The starting design is a nanobody, a single antibody domain, set against a YbaB/EbfC family nucleoid-associated protein from Spirochaetota. Residues are numbered sequentially along each chain, not by an antibody convention.

Target sequence: MFDLKKILEQANKIKAKSEQLKQTLSTIEIEGKAGGDFIIIKGLASGNITSVTISDELWNLKDKEMMQAMILGAVNNFLATQKEKIEELSREQMGDLDIPDIFNSFIK

Starting nanobody: EVQLQASGGGLVQPGGSLRLSCAASGIDLRVTVMSWYRQAPGKQREVVATISGRGYTKYQDSVEGRFTISRDMAKNTVYLQMNSLKPEDTAVYFCNARPFFGDSSEYWGQGTQVTVSS

Backbone model:
Amino acid sequence: MFDLKKILEQANKIKAKSEQLKQTLSTIEIEGKAGGDFIIIKGLASGNITSVTISDELWNLKDKEMMQAMILGAVNNFLATQKEKIEELSREQMGDLDIPDIFNSFIK
Amino acid sequence: EVQLQASGGGLVQPGGSLRLSCAASGIDLRVTVMSWYRQAPGKQREVVATISGRGYTKYQDSVEGRFTISRDMAKNTVYLQMNSLKPEDTAVYFCNARPFFGDSSEYWGQGTQVTVSS
């Protein structure tokens, strides 16, 4: 038999931790890069991009397709960095969540 | 693993020529910006020539018209043909790779010494 009250209490804890995580992520600056410093994308771990820098070296090559590829690489690197930061902070902030109680509520 | 092996340096008289080679492994030249840099004693490392994945080139003003960057796609190798060499071209020359896929890394080869003197 499920302990519905315990399930709801843990769901509320998870929701509160999720809201706190979103707030924390909005204060953290991260970057994504391609070709070393050829492209640097900066933004918040919550996802808001704040700047894009293109090096003069890349710009002066006048290779449109390479420019597009480098931007794509930097965007993907930014997204990977964001994912890593989210996973890191999620692990750190889930420490007081009562996982055994949730597990016991689903079994039996 | 990315490896860049630069070679072809040496001692040459003013007005002479050398051809540097940079054999690359672990990267695809079609999706990589390749450059030659040089560093003279007591000076900062500076870019000399660059070639994009599409073959567009850019040169430092002091070497334009004398140096030519090129590549052999079958050998995955980048070259720097250096003509009309001057004593001020004396430096350690390095090849550099900046791929746009995967990690955001920049890769350096070991240097090769070019000395231009009488």

All three of the nanobody's binding loops meet the target. Val33 in CDR1 rests against the target's Phe38, Leu61 and Met66. In CDR2, Thr50 touches target Leu61, while Ser52, Arg54 and Tyr56 gather around target Asp63. From CDR3, Arg98 reaches the target loop spanning Gly35 to Phe38, and Phe100 lies on the helix carrying Ala69 and Met70.

The structures and binding effects described here are model predictions, not experimental findings. Each variant is built from and compared with the incumbent, the best design up to that point.

## Positions 32 and 98

The first variant changes threonine 32 to leucine and arginine 98 to histidine. Thr32 only grazes target Met66, whereas Arg98 hydrogen-bonds to the target's Gly35 backbone, lies against Gly35 and Phe38, and forms a salt bridge with Asp37. Against the incumbent, the pair likely loses heavily on binding. No reliable pose emerges. Histidine, shorter and mostly uncharged, may be unable to do arginine's work, although the two replacements cannot be separated.

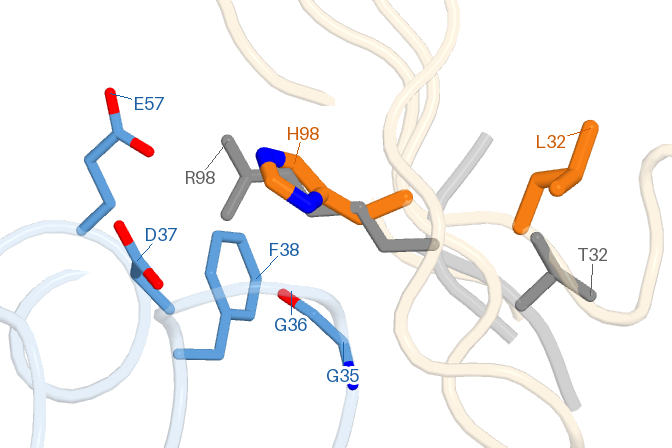
Arginine 98 to histidine and threonine 32 to leucine near target Gly35, Asp37 and Phe38, with old side chains gray, new ones orange and target residues blue. The close-ups each come from a single predicted structure, whose polar contacts are dashed; the text follows the consensus of the predictions, so the two can differ.

## Position 54

Arginine 54 is changed to leucine. The arginine contacts target Asp63 and Glu65, with a backbone hydrogen bond to the first and a salt bridge to the second. Following this replacement, the nanobody is predicted to bind more weakly. Its placement becomes uncertain, perhaps because a hydrocarbon side chain is a poor neighbor for two carboxylates.

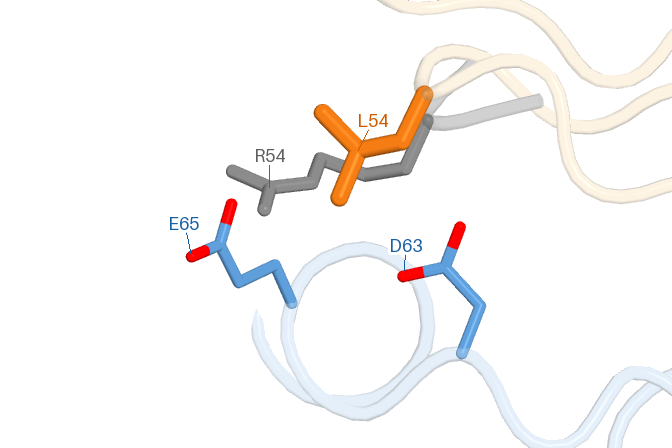
Arginine 54 to leucine beside target Asp63 and Glu65.

## Position 100

Phenylalanine 100, lying on target Ala69 and Met70, is changed to methionine. The modeled complex suggests that binding is essentially unchanged. Met100 keeps only the Ala69 contact, while the nanobody's Ser52 gains one with target Leu61. A flexible nonpolar chain apparently serves about as well as a ring on this hydrophobic surface.

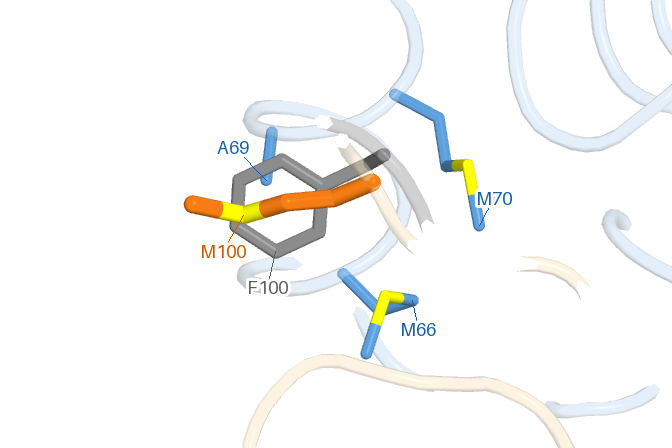
Phenylalanine 100 to methionine near target Met66, Ala69 and Met70.

## Positions 56 and 104

This variant changes tyrosine 56 to lysine and serine 104 to lysine. Tyr56 rests on target Asp63, and Ser104 brushes target Gly36. Probably, the pair leaves the nanobody binding about as tightly. Lys56 hydrogen-bonds to the target's Lys62 backbone, and Lys104 finds no lasting partner. Nearby, Ser105 gains a backbone bond with target Gly35, but Ser52 releases target Asp63, so gains and losses may cancel.

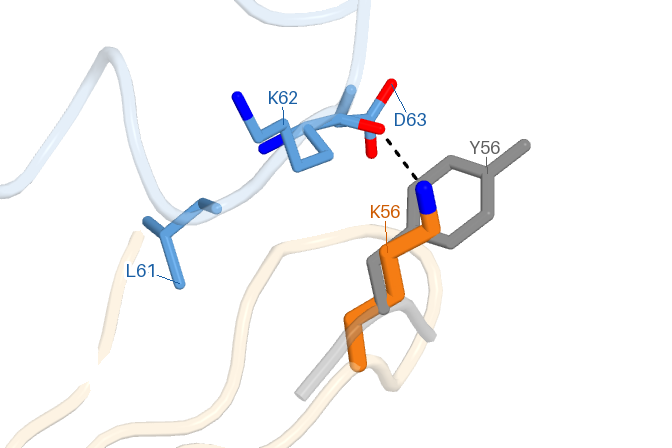
Tyrosine 56 to lysine near target Leu61, Lys62 and Asp63.

## Position 56

Tyrosine 56, against target Asp63, is changed to phenylalanine. Seemingly, the variant's predicted affinity matches the incumbent's. The ring keeps its contact, implying that the hydroxyl contributes little. A new backbone hydrogen bond from the nanobody's Gly102 to target Asn77 brings no evident gain.

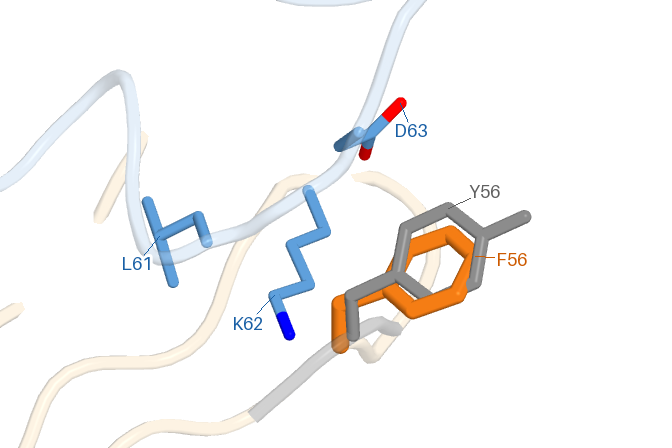
Tyrosine 56 to phenylalanine near target Leu61, Lys62 and Asp63.

## Position 98

Arginine 98, which engages target Gly35, Asp37 and Phe38, is changed to lysine. In silico, affinity declines relative to the incumbent, and the complex has no dependable pose. Since lysine keeps the charge, the site probably also needs arginine's flat guanidinium group, which can donate hydrogen bonds in several directions while lying against a ring.

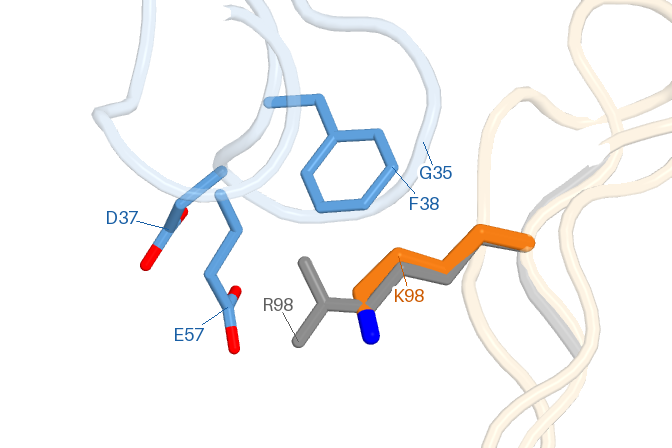
Arginine 98 to lysine near target Gly35, Asp37 and Phe38.

## Position 52

Serine 52, hydrogen-bonded to target Asp63, is changed to histidine. Against the incumbent, this replacement likely ties on binding. His52 preserves the bond and reaches target Leu61 and Met66, but neighboring Arg54 loses its packing against target Asp63 and Glu65. The larger side chain seems to redistribute contact without adding strength.

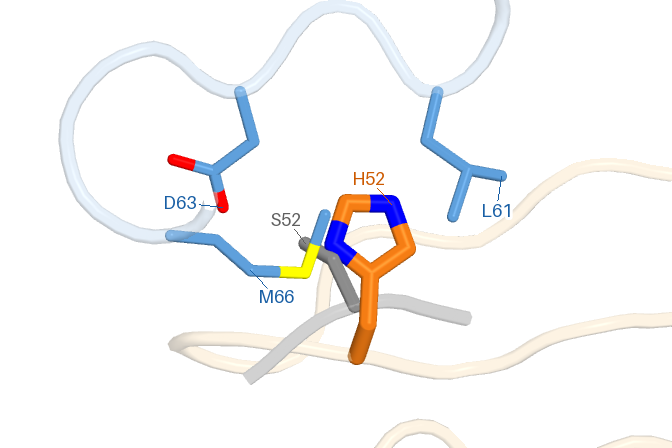
Serine 52 to histidine among target Leu61, Asp63 and Met66.

## Position 33

Valine 33, nestled among target Phe38, Leu61 and Met66, is changed to phenylalanine. Following this replacement, the nanobody is expected to bind far more weakly. No trustworthy pose is found. Both residues are hydrophobic, so size is the likely cause: a space that suits valine may have no room for a ring.

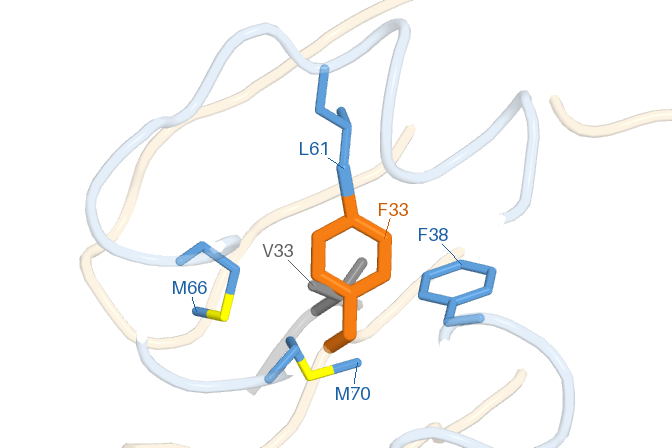
Valine 33 to phenylalanine among target Phe38, Leu61, Met66 and Met70.

## Position 54 again

Arginine 54, in contact with target Asp63 and Glu65, is changed to serine. The modeled complex suggests that this tightens binding, and the variant becomes the incumbent. Ser54 keeps the backbone bond to Asp63 and also hydrogen-bonds to it through the side chain. The Glu65 salt bridge is thus dispensable, and leucine's setback more plausibly reflects nonpolar bulk where a small hydrogen-bond donor fits well.

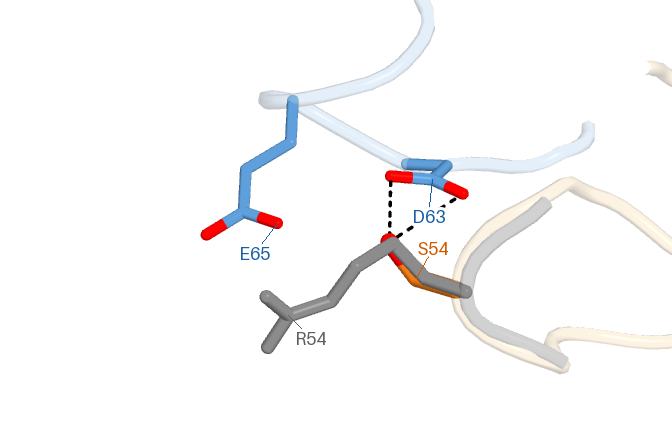
Arginine 54 to serine beside target Asp63 and Glu65.

## Position 52 beside Ser54

Serine 52, now touching target Leu61 as well as bonding to Asp63, is changed to tyrosine. Probably, this leaves the nanobody binding just as tightly. The pose shifts, with Tyr52 bonding to Asp63 and lying against target Glu65 and Met66. The nanobody's Lys58 and Arg98 gain salt bridges to target Asp63 and Glu57, respectively, perhaps offsetting the hydrophobic contacts that Val33 and Thr50 lose.

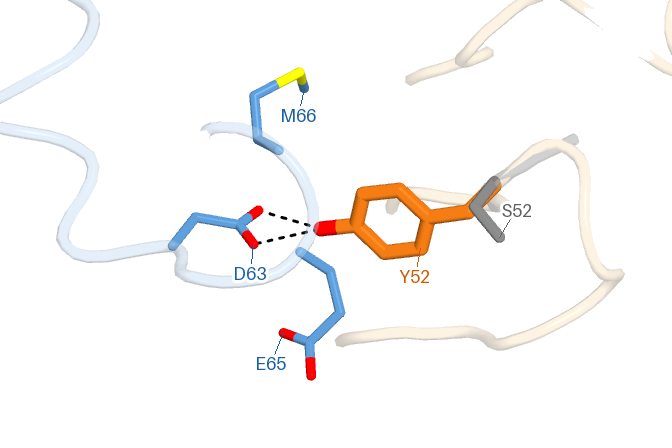
Serine 52 to tyrosine near target Asp63, Glu65 and Met66, with the old binder laid onto the new pose.

## Position 104

Serine 104, which in the incumbent rests against target Lys33, is changed to glycine. Seemingly, the variant's computed affinity is higher, so Gly104 is carried forward with Ser54. Its backbone hydrogen-bonds to that of target Gly36, on which the nanobody's Glu106 now also settles. Glycine's flexibility and lack of a side chain probably let the two main chains approach closely.

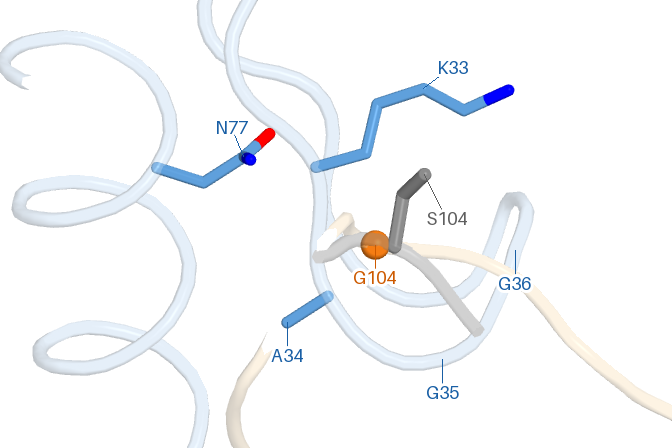
Serine 104 to glycine near target Lys33, Ala34, Gly35 and Gly36.

## Position 35

The nanobody's serine 35, which has no persistent target contact, is changed to asparagine. In silico, affinity is on par with the incumbent. Asn35 likewise stays out of contact, which may explain the tolerance, although CDR2 loosens its hold on target Asp63 and Lys58 gains a contact with target Leu61.

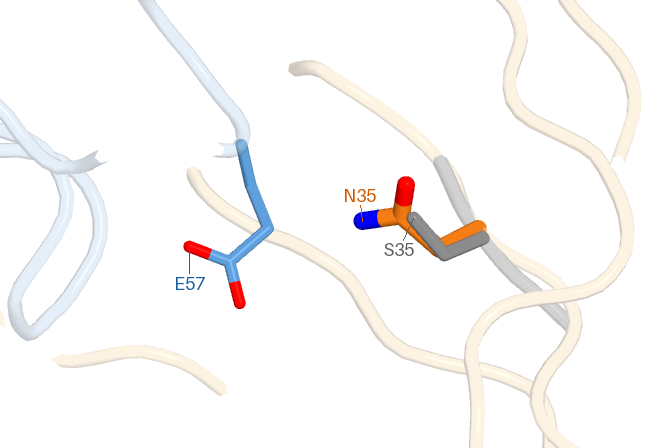
Serine 35 to asparagine, shown with target Glu57.

## Positions 100 and 103

Here the replacements are phenylalanine 100 to histidine and aspartate 103 to leucine. Phe100 covers target Met66, Ala69 and Met70, while Asp103 skims target Asn77. Against the incumbent, the pair likely loses on binding. His100 no longer reaches Met66, Leu103 remains peripheral, and Glu106 leaves target Gly36. A polar ring may suit the hydrophobic helix poorly, or leucine may be unfavorable at the edge; this variant cannot distinguish the two.

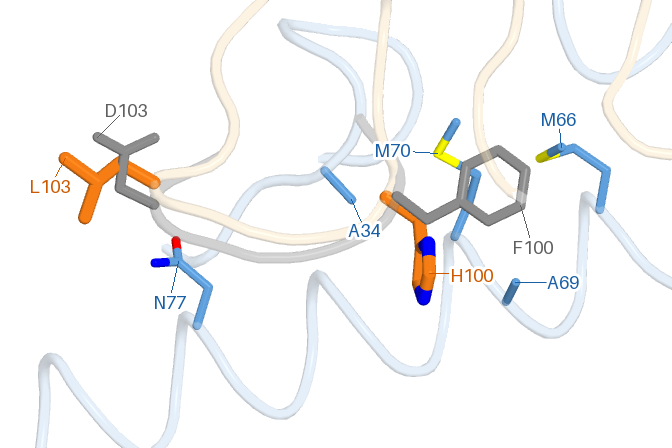
Phenylalanine 100 to histidine and aspartate 103 to leucine near target Met66, Ala69, Met70 and Asn77.

## Positions 53 and 56

This variant changes glycine 53 to serine and tyrosine 56 to isoleucine. Gly53 lightly touches target Asp63 and Met66, and Tyr56 leans on Asp63. Following these replacements, the nanobody is predicted to bind more strongly, and both join the incumbent. Ser53 only grazes Met66, Ile56 still leans on Asp63, and Ser54 loses its backbone bond to that aspartate. These contacts do not explain the gain, and neither replacement can take sole credit.

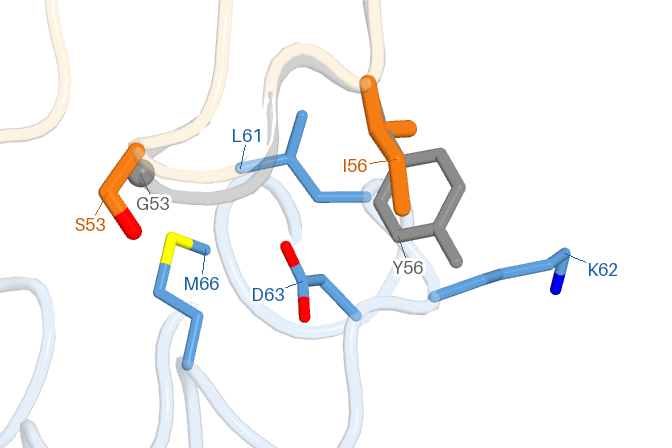
Tyrosine 56 to isoleucine and glycine 53 to serine near target Leu61, Lys62, Asp63 and Met66.

## Position 52 beside Ser53

Serine 52, bonded to target Asp63 and touching Met66, is again changed to tyrosine. The modeled complex suggests no real change in binding. This time Tyr52 hydrogen-bonds to target Glu57 and lies against Leu61 and Met66. The nanobody's framework Tyr37 loses its own bond to Glu57, and Val33 and Thr50 lose hydrophobic contacts, so the ring appears largely to take over its neighbors' roles.

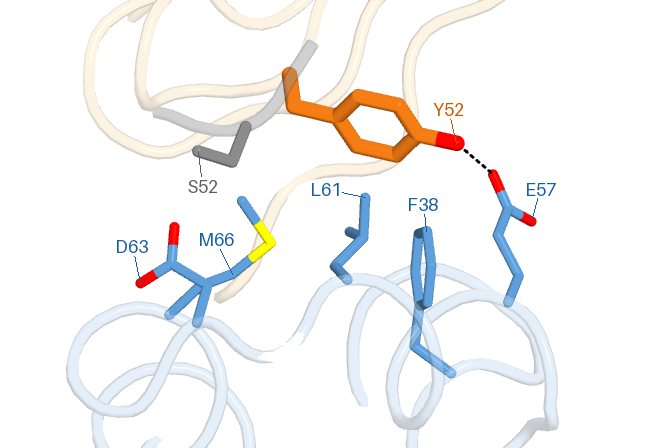
Serine 52 to tyrosine near target Glu57, Leu61, Asp63 and Met66.

## Positions 52 and 53

The replacements are serine 52 to threonine and serine 53 to glycine. Ser52 contacts target Asp63 and Met66, and Ser53 brushes the latter. Probably, the pair leaves the nanobody binding about as tightly. Thr52 keeps both contacts and adds target Leu61, while Gly53 has no steady partner. This hints that Ile56 mattered more than Ser53 in the earlier gain, although Thr52 could be masking a loss.

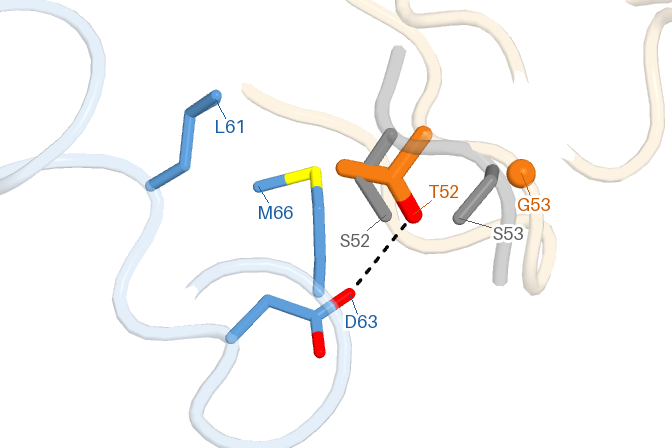
Serine 52 to threonine and serine 53 to glycine near target Leu61, Asp63 and Met66.

## Positions 103 and 106

This variant changes aspartate 103 to isoleucine and glutamate 106 to leucine. Asp103 skims target Asn77, and Glu106 rests on target Gly36, close to the like charge of Asp37. Seemingly, the variant's predicted affinity is lower than the incumbent's. Neither new side chain makes substantial contact, and the backbone bonds from Gly102 to target Asn77 and from Gly104 to target Gly36 disappear, as does Tyr37's bond to target Glu57. Any relief of repulsion may be outweighed by disturbance of CDR3.

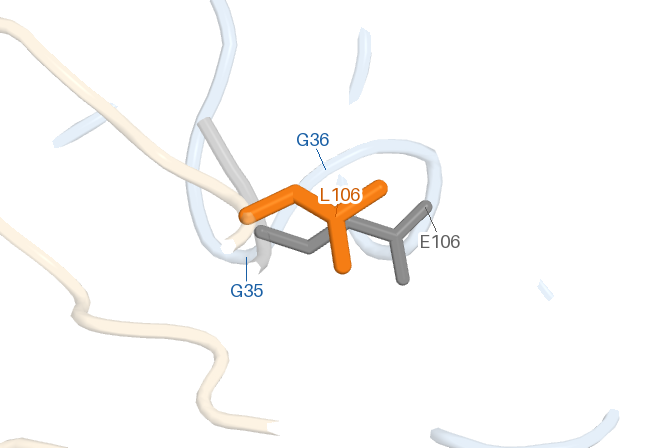
Glutamate 106 to leucine near target Gly35 and Gly36.

## Position 98 again

Arginine 98, still engaging target Gly35, Asp37 and Phe38, is changed to leucine. In silico, affinity declines sharply relative to the incumbent, and no convincing pose remains. Leucine can supply neither the salt bridge nor the side-chain hydrogen bond, which may explain a larger loss than with lysine.

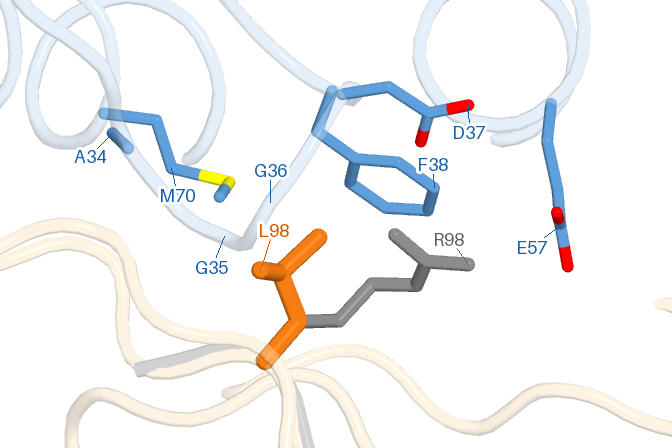
Arginine 98 to leucine near target Gly35, Asp37 and Phe38, with the variant laid onto the earlier design's pose.

## The design and its target

The overall best design carries glycine 53 to serine, arginine 54 to serine, tyrosine 56 to isoleucine and serine 104 to glycine. It is predicted to bind far better than the starting design, with moderate confidence in the modeled interface.

Final nanobody: EVQLQASGGGLVQPGGSLRLSCAASGIDLRVTVMSWYRQAPGKQREVVATISSSGITKYQDSVEGRFTISRDMAKNTVYLQMNSLKPEDTAVYFCNARPFFGDGSEYWGQGTQVTVSS

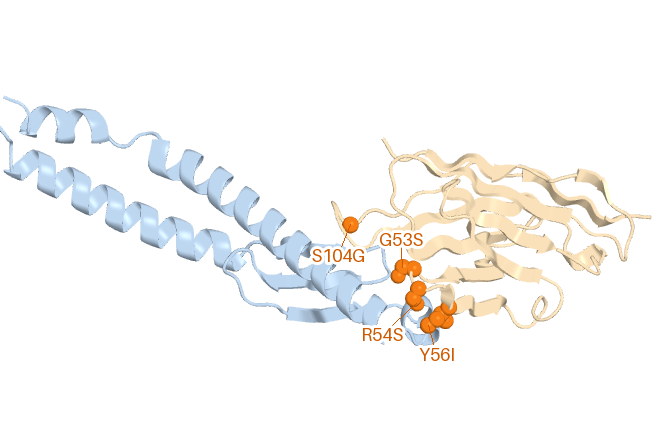
The whole final complex, with the target pale blue, the binder pale orange and side chains that differ from the start as orange spheres.

At the target's Gly35 to Phe38 loop, the predictions favor arginine at nanobody position 98, where even lysine falls short, and glycine at 104. Backbone hydrogen bonds help hold CDR3, joining Pro99, Gly102 and Gly104 to target Gly35, Asn77 and Gly36, respectively. On the target's hydrophobic surface, the preference is for compact valine at 33, against Phe38 and Met66, and phenylalanine or methionine at 100, against the Ala69 helix.

Around target Asp63, the predictions favor small serine at 54 and isoleucine at 56, the latter tested only alongside other replacements. Position 52 accepts hydrogen-bonding side chains of various sizes, with no gain from bulk, while Tyr37 and Thr50 bond to target Glu57. The predictions argue against replacing Arg98, placing a large ring at 33 or placing leucine at 54. Less certainly, since these changes came in pairs, they also disfavor histidine at 100 and hydrophobic residues in place of the acids at 103 and 106.